# Designing a minibinder for ribosomal protein uL24

The target is large ribosomal subunit protein uL24 from Sulfurisphaera tokodaii.

Target sequence: MVSHKPSKQRLLLYNLPKHQRHKLLTAKLSKELQQQYGIKRLAIRKGDTVKVMRGDKDVLNFEGKVVEVNRKTGRIAIEGLTRKKADGTPVYRWIHASKVIITKLDLSDAKRKEIIERKRKAREEYLKKKEQTTEAK

Starting binder sequence: SHHEYIRRRIREIEAELRMLRDDYEGVGRMVKDLEEWGDFETMAVYRQFMRMQMMYMMQLERELAMLRAAQ

Computed backbone of the complex, before any changes:
């Protein structure tokens, strides 16, 4: 039987601008982090701690450090969250970023702090603009 | 055997479709949230991603139909 499974790489990459692909890793911040940083969502990086908020019972509420990310599929691998193949080989359970929240940020990269501040300011400007639109002026 | 291959492939596709549908729903909720927040650039990226997810699911559905007919 000839495989008609298209290249997942071709489907995911062909129609997305390269500079926008990192946005596929966007996840919601925990309530505490949202309050602390004034933003709701951020792209996941290796080293962040995340908690699984949706999925099968055996992965639900699992919390751990992100050890790998796949920008092409928007999925992440979490330390300690694996399953065994038939031959006993452990493989990661890849989880889509939309199913997790970030509970701890890796802020070792100073540029990430700048990104967070920029997103916070952009949100404030959006709210200000929205209020002006809804006022009868 | 040929019949065993067909049955195994059917089960693999069915499992993948369940996972993809759940992923698609999750991304759909994220798109709604991004719209409410006003992050329209990110929303557009995810809408395009959802279109590609749908195309892949449709290809799997076609393969599944062909395999079931060959059973």
């Amino acid at each position: 039987m000839v495989s008609h499974k298209p290249s997942k790489q071709r489907l995911l990459l062909y129609n997305l601008p390269k500079h926008q692909r990192h946005k596929l890793l966007t996840a919601k911040l925990s309530k505490e982090l949202q309050q602390q940083y004034g933003i709701k969502r951020l792209a996941i990086r290796k080293g962040d701690t995340v908690k699984v908020m949706r999925g099968d019972k055996d992965v639900l509420n699992f919390e751990g450090k992100v050890v790998e990310v796949n920008r092409k599929t928007g999925r992440i691998a979490i330390e300690g969250l694996t399953r065994k193949k038939a031959d006993g080989t452990p493989v990661y359970r890849w989880i889509h970023a939309s199913k997790v929240i970030i509970t701890k940020l890796d802020l070792s990269d100073a540029k990430r702090k700048e990104i967070i501040e920029r997103k916070r300011k952009a949100r404030e400007e959006y709210l200000k603009k929205k209020e002006q639109t809804t006022e009868a002026k | 055997s040929h019949h065993e291959y067909i049955r195994r492939r059917i089960r693999e596709i069915e499992a993948e479709l369940r996972m993809l549908r759940d992923d698609y729903e999750g991304v759909g909720r994220m798109v709604k949230d991004l719209e409410e927040w006003g992050d329209f650039e990110t929303m557009a990226v995810y809408r395009q991603f959802m279109r590609m997810q749908m195309m892949y699911m449709m290809q799997l559905e076609r393969e599944l139909a062909m395999l079931r007919a060959a059973q």

Every structure here, and every gain, loss or tie, is computed rather than measured.

## 1. M30Y/V45L

Q: The starting design is the first parent, meaning the best design so far, and it has no reliable placement on the target. What comes of M30Y in its first helix together with V45L in its second?

A: The candidate underperforms in silico and is set aside. It cannot be placed reliably either, so no contacts explain the result.

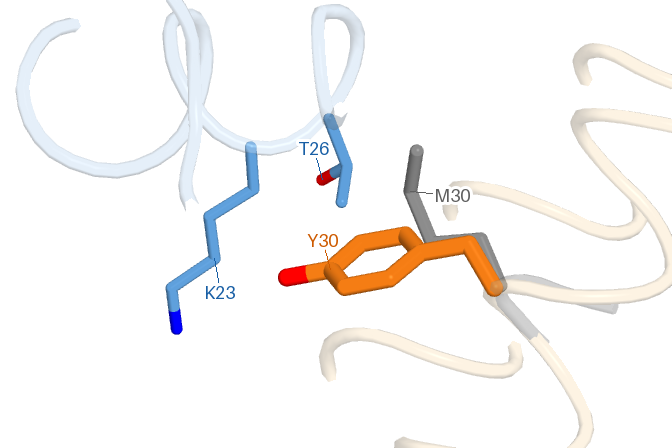
M30Y near target K23 and T26, with the old binder overlaid on the new pose, the old side chain gray, the new one orange and target residues blue. In every panel, a dashed line is a polar contact in that particular model; only those that persist from model to model count as bonds in the text.

## 2. R9Y

Q: Binder R9, in helix 1, has no dependable contacts. What happens when R9Y trades its positive charge for an aromatic ring?

A: Predicted binding is about the same, and the parent stays. How the binder sits on the target remains uncertain.

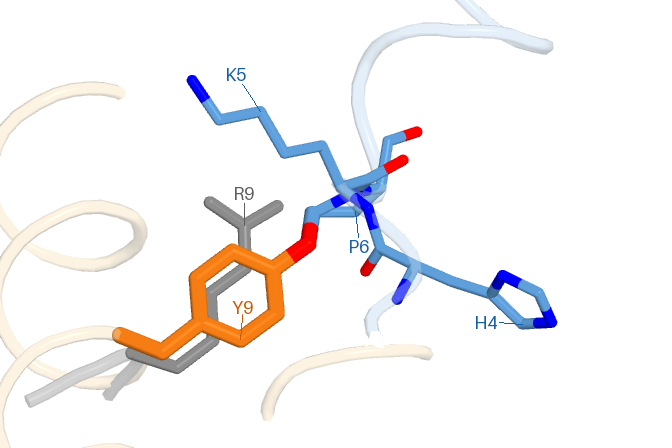
R9Y near target H4, K5 and P6, with the old binder overlaid on the new pose.

## 3. Y46H

Q: Binder Y46, in helix 2, likewise has no established partner. How does the smaller ring of Y46H fare?

A: This candidate is expected to be a far stronger binder and becomes the parent. It has a defined pose, in which H46 hydrogen-bonds to the backbone of target K23 and rests against target L24. Histidine may fit a space too tight for tyrosine, letting the helix settle onto the target.

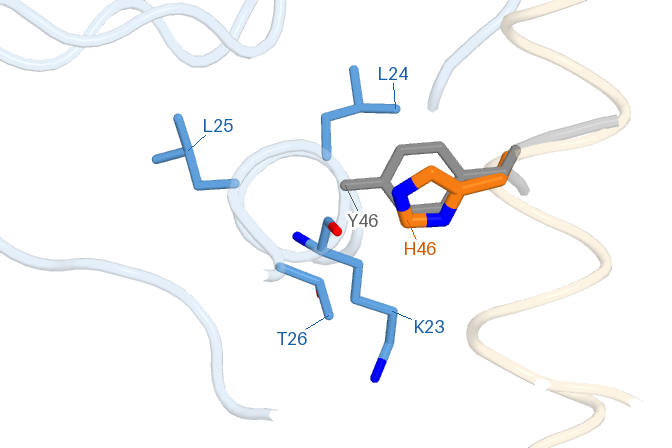
Y46H beside target K23, L24, L25 and T26.

## 4. Q48M

Q: In helix 2, binder Q48 hydrogen-bonds to the backbone of target N15. What does the nonpolar replacement Q48M do?

A: It ties with the parent in silico and is not kept. M48 lies against target N15 and L16, so nonpolar contact may make up for the lost hydrogen bond.

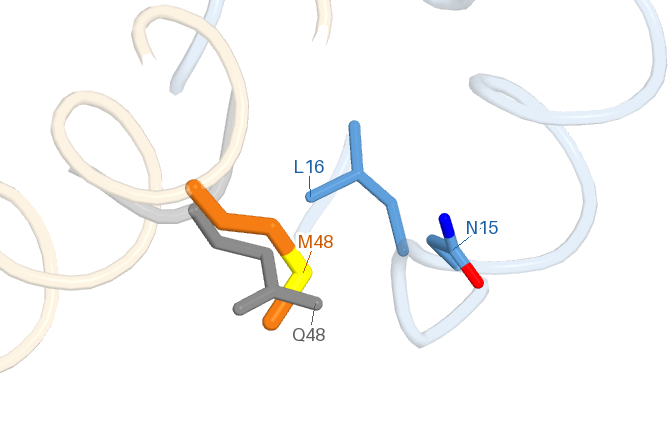
Q48M beside target N15 and L16.

## 5. V27N/L34D

Q: In helix 1, binder V27 grazes target H96 and S98, while binder L34 leans on target R41. What follows when V27N/L34D makes both polar?

A: A weaker binder is expected, so the parent stands. N27 still only grazes the same residues, and D34 forms a salt bridge with target R41. The pose shifts, and binder D22 loses its salt bridge to target K99. The new charge pair may not repay that disruption, though neither replacement is tested alone.

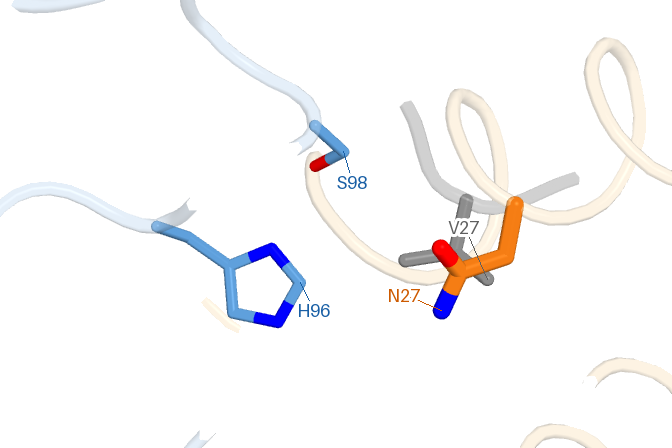
V27N beside target H96 and S98.

## 6. H46L/Y56G

Q: Binder H46 contacts target L24 and the backbone of K23, and farther along helix 2, binder Y56 lies against target K8. What is the effect of H46L/Y56G?

A: The candidate performs about as well as the parent in silico and is not adopted. L46 keeps the contact with target L24 without the hydrogen bond, and G56 only skims target R10, L11 and L12. Unless the replacements offset each other, this suggests that fit at position 46 matters more than the hydrogen bond, and that the ring at 56 is dispensable.

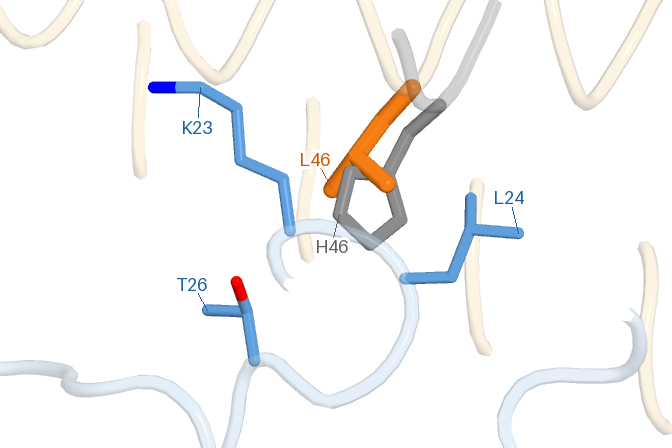
H46L beside target K23, L24 and T26.

## 7. M19I/V27T

Q: Binder M19 rests on target R75, and binder V27 lightly touches target H96 and S98. How does M19I/V27T, in helix 1, compare with the parent?

A: It underperforms in silico and is dropped. I19 hardly reaches target R75, and T27 keeps only a faint contact with target H96. Isoleucine may lack the reach of methionine. Alternatively, a polar residue at 27 may be unfavorable, as candidate 5 also allows.

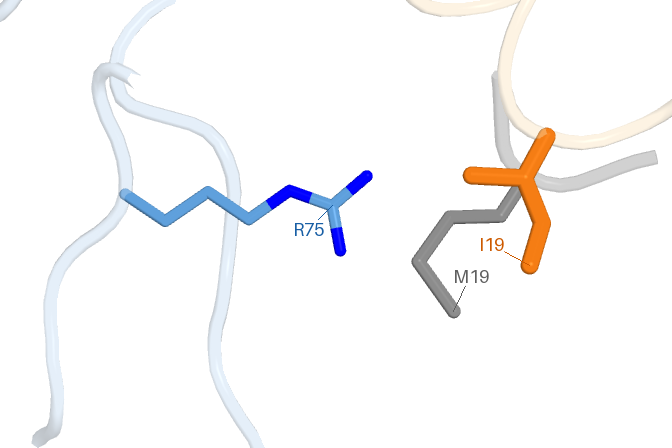
M19I beside target R75.

## 8. G38I

Q: Binder G38, in the loop between the helices, just brushes target Y126. What happens when G38I gives it a side chain?

A: The candidate is expected to be a weaker binder, and glycine stays. I38 does press against target Y126, but binder D33 loses its salt bridge to target R41, and binder M30 leaves target S98. Glycine allows backbone angles that branched residues resist, so isoleucine may distort the turn and disturb helix 1.

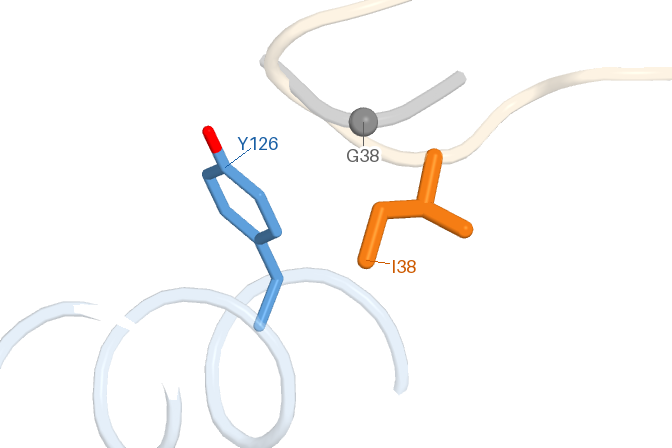
G38I beside target Y126.

## 9. W37S/G38V

Q: Binder W37 ends helix 1 against target I39, K40 and R123, while its neighbor G38 lies at the edge of target Y126. What results from W37S/G38V?

A: The parent outperforms this candidate in silico and is retained. S37 hydrogen-bonds to target R41 and V38 meets target Y126. The pose moves, however, and binder D33 trades its salt bridges with target K40 and R41 for a pairing with K28. A branched residue at 38 may again be the problem, although removing the tryptophan could also contribute.

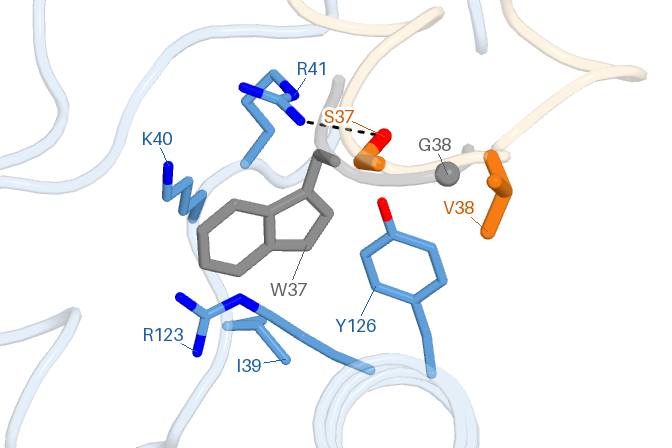
W37S/G38V among target I39, K40, R41, R123 and Y126.

## 10. W37F

Q: W37F puts a smaller aromatic ring where binder W37 meets target I39, K40 and R123. How does it fare?

A: Weaker binding is predicted, so the parent is unchanged. F37 still contacts target K40 and R123 and adds a backbone hydrogen bond to R123, but it no longer reaches I39. Phenylalanine probably gives up contact area without offering these basic residues any new side-chain chemistry.

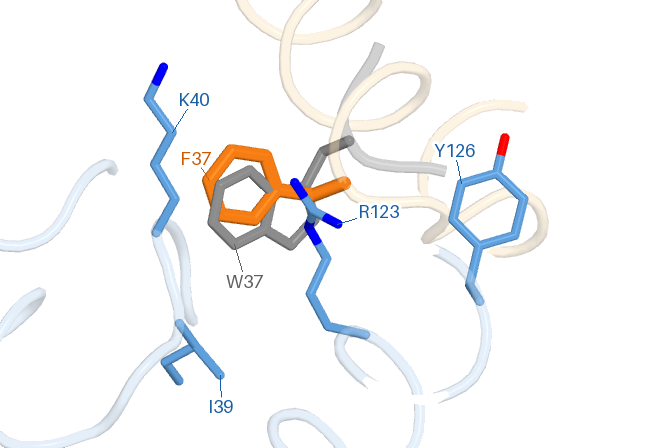
W37F among target I39, K40, R123 and Y126.

## 11. M30I/T42D

Q: Binder M30, in helix 1, sits against target T26 and S98. Binder T42, in helix 2, is in marginal contact with target K23 and T26. What does M30I/T42D do?

A: It outperforms the parent in silico and takes its place. I30 keeps the contacts with target T26 and S98 and adds R41. D42 lies against target K23 and forms salt bridges with K23 and K119. A branched hydrophobic residue may fit more snugly at 30, and an acid suits the lysines near 42, but their contributions cannot be separated.

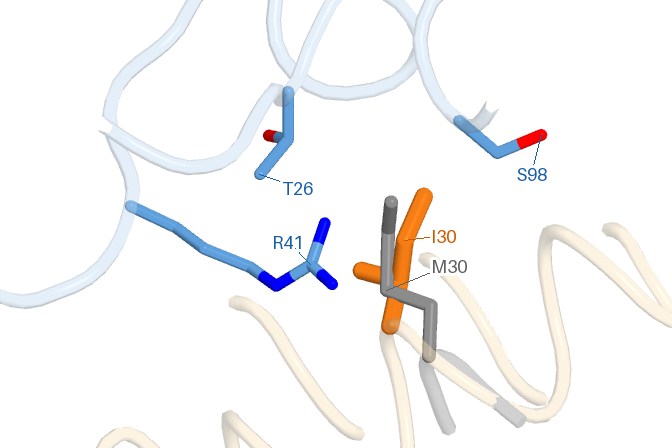
M30I among target T26, R41 and S98.

## 12. I30M/E36D

Q: Binder I30 contacts target T26, R41 and S98, and binder E36, late in helix 1, makes a backbone hydrogen bond to target R123. What comes of I30M/E36D?

A: The candidate is expected to be a far weaker binder and is discarded. M30 keeps target T26 and R41 but loses S98, while D36 retains the backbone hydrogen bond. Binder M52 also parts from target L16. These modest changes do not explain so large a drop. Aspartate's lower helix propensity may add to the cost of losing isoleucine.

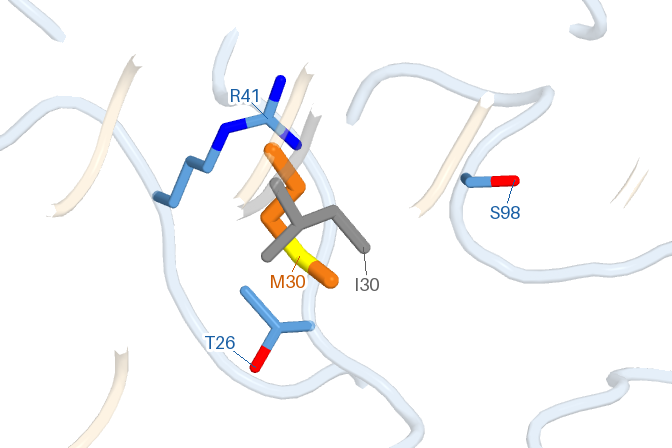
I30M among target T26, R41 and S98.

## 13. W37D/F49R

Q: Binder W37 covers target I39, K40 and R123, and binder F49, in helix 2, rests on target L24. What happens when W37D/F49R replaces both rings with charged groups?

A: The candidate slightly outperforms the parent in silico and is carried forward. D37 stays against target K40 and R123 and forms a salt bridge with R123. R49 keeps the contact with target L24 and hydrogen-bonds to its backbone and to target H96. As the pose shifts, target K40 switches from binder D33 to E36, and D33 pairs with target K28.

Unlike phenylalanine or serine, aspartate at 37 offers a complementary charge, which may offset the lost ring. The small gain could equally come from R49.

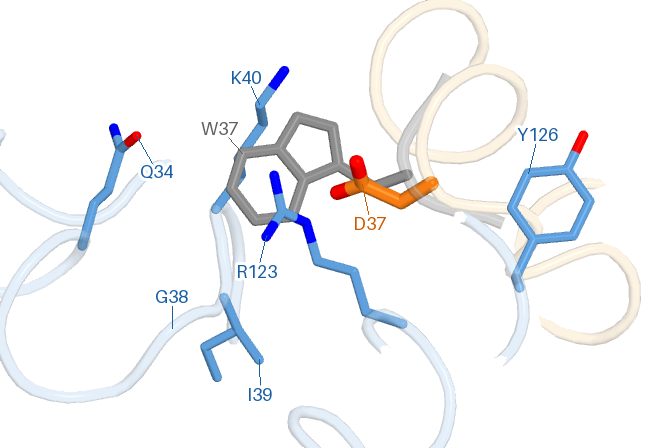
W37D among target Q34, G38, I39, K40, R123 and Y126.

## 14. M55R/Q59M

Q: In helix 2, binder M55 touches target Q9, and binder Q59 hydrogen-bonds to target S7. How does M55R/Q59M compare?

A: Predicted binding is essentially unchanged, and the parent stays. R55 scarcely reaches target Q9, while M59 rests on target S7 without a hydrogen bond. Binder R49 loses its hydrogen bonds, and new contacts appear between the N-terminal ends of the chains. These changes may cancel, or each may matter little.

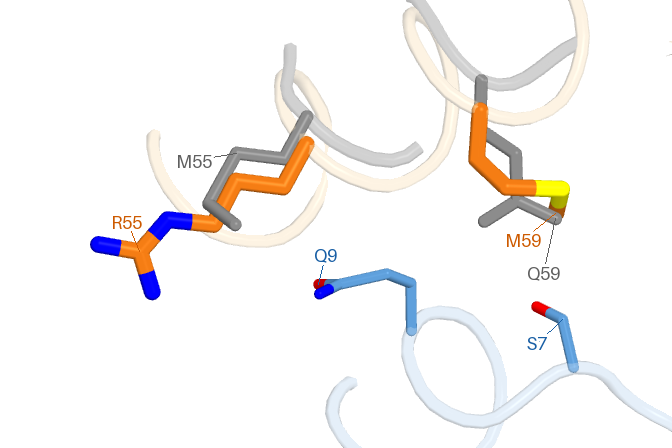
M55R/Q59M beside target S7 and Q9.

## The resulting design

Candidate 13 is the best overall, carrying M30I/W37D/T42D/Y46H/F49R. It is expected to be a far stronger binder than the starting design, though its interface is predicted with only moderate confidence.

Final binder sequence: SHHEYIRRRIREIEAELRMLRDDYEGVGRIVKDLEEDGDFEDMAVHRQRMRMQMMYMMQLERELAMLRAAQ

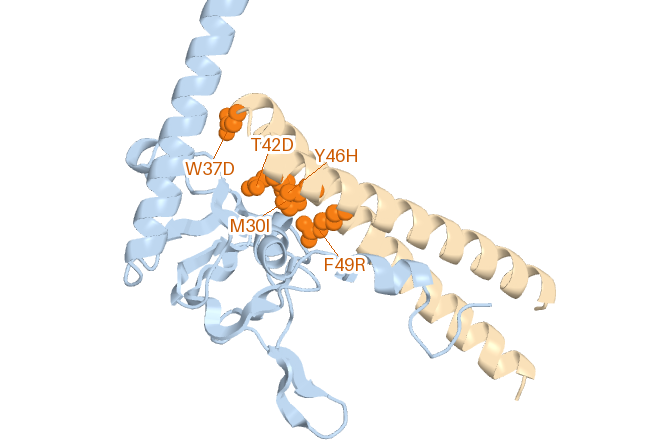
The final complex, with the target pale blue, the binder pale orange and side chains that differ from the start as orange spheres.

## What the target wants from a binder

The predictions favor acidic side chains facing the target's lysines and arginines. Along helix 1, binder E16, D22 and D23 pair with target R10, K99 and R75, respectively, and binder D33 pairs with target K28 and R41. Around the turn, binder E36 and D37 meet target K40 and R123, while binder D39, E41 and D42 engage the patch formed by target K23 and K119.

Among these charges, fit appears to count. The clearest preference is at binder position 46, beside target K23 and L24, where histidine far outperforms tyrosine in silico and leucine also seems tolerated. The models also favor keeping glycine at 38. Isoleucine at 30, aspartate at 37 and 42, and arginine at 49 are supported only as members of pairs. Positions 48, 55, 56 and 59 appear more forgiving.

The predictions argue against branched side chains at binder position 38, phenylalanine at 37, the pairs V27N/L34D and M19I/V27T, and especially I30M/E36D. They favor adding a local contact only when it is worth whatever it displaces elsewhere in the interface.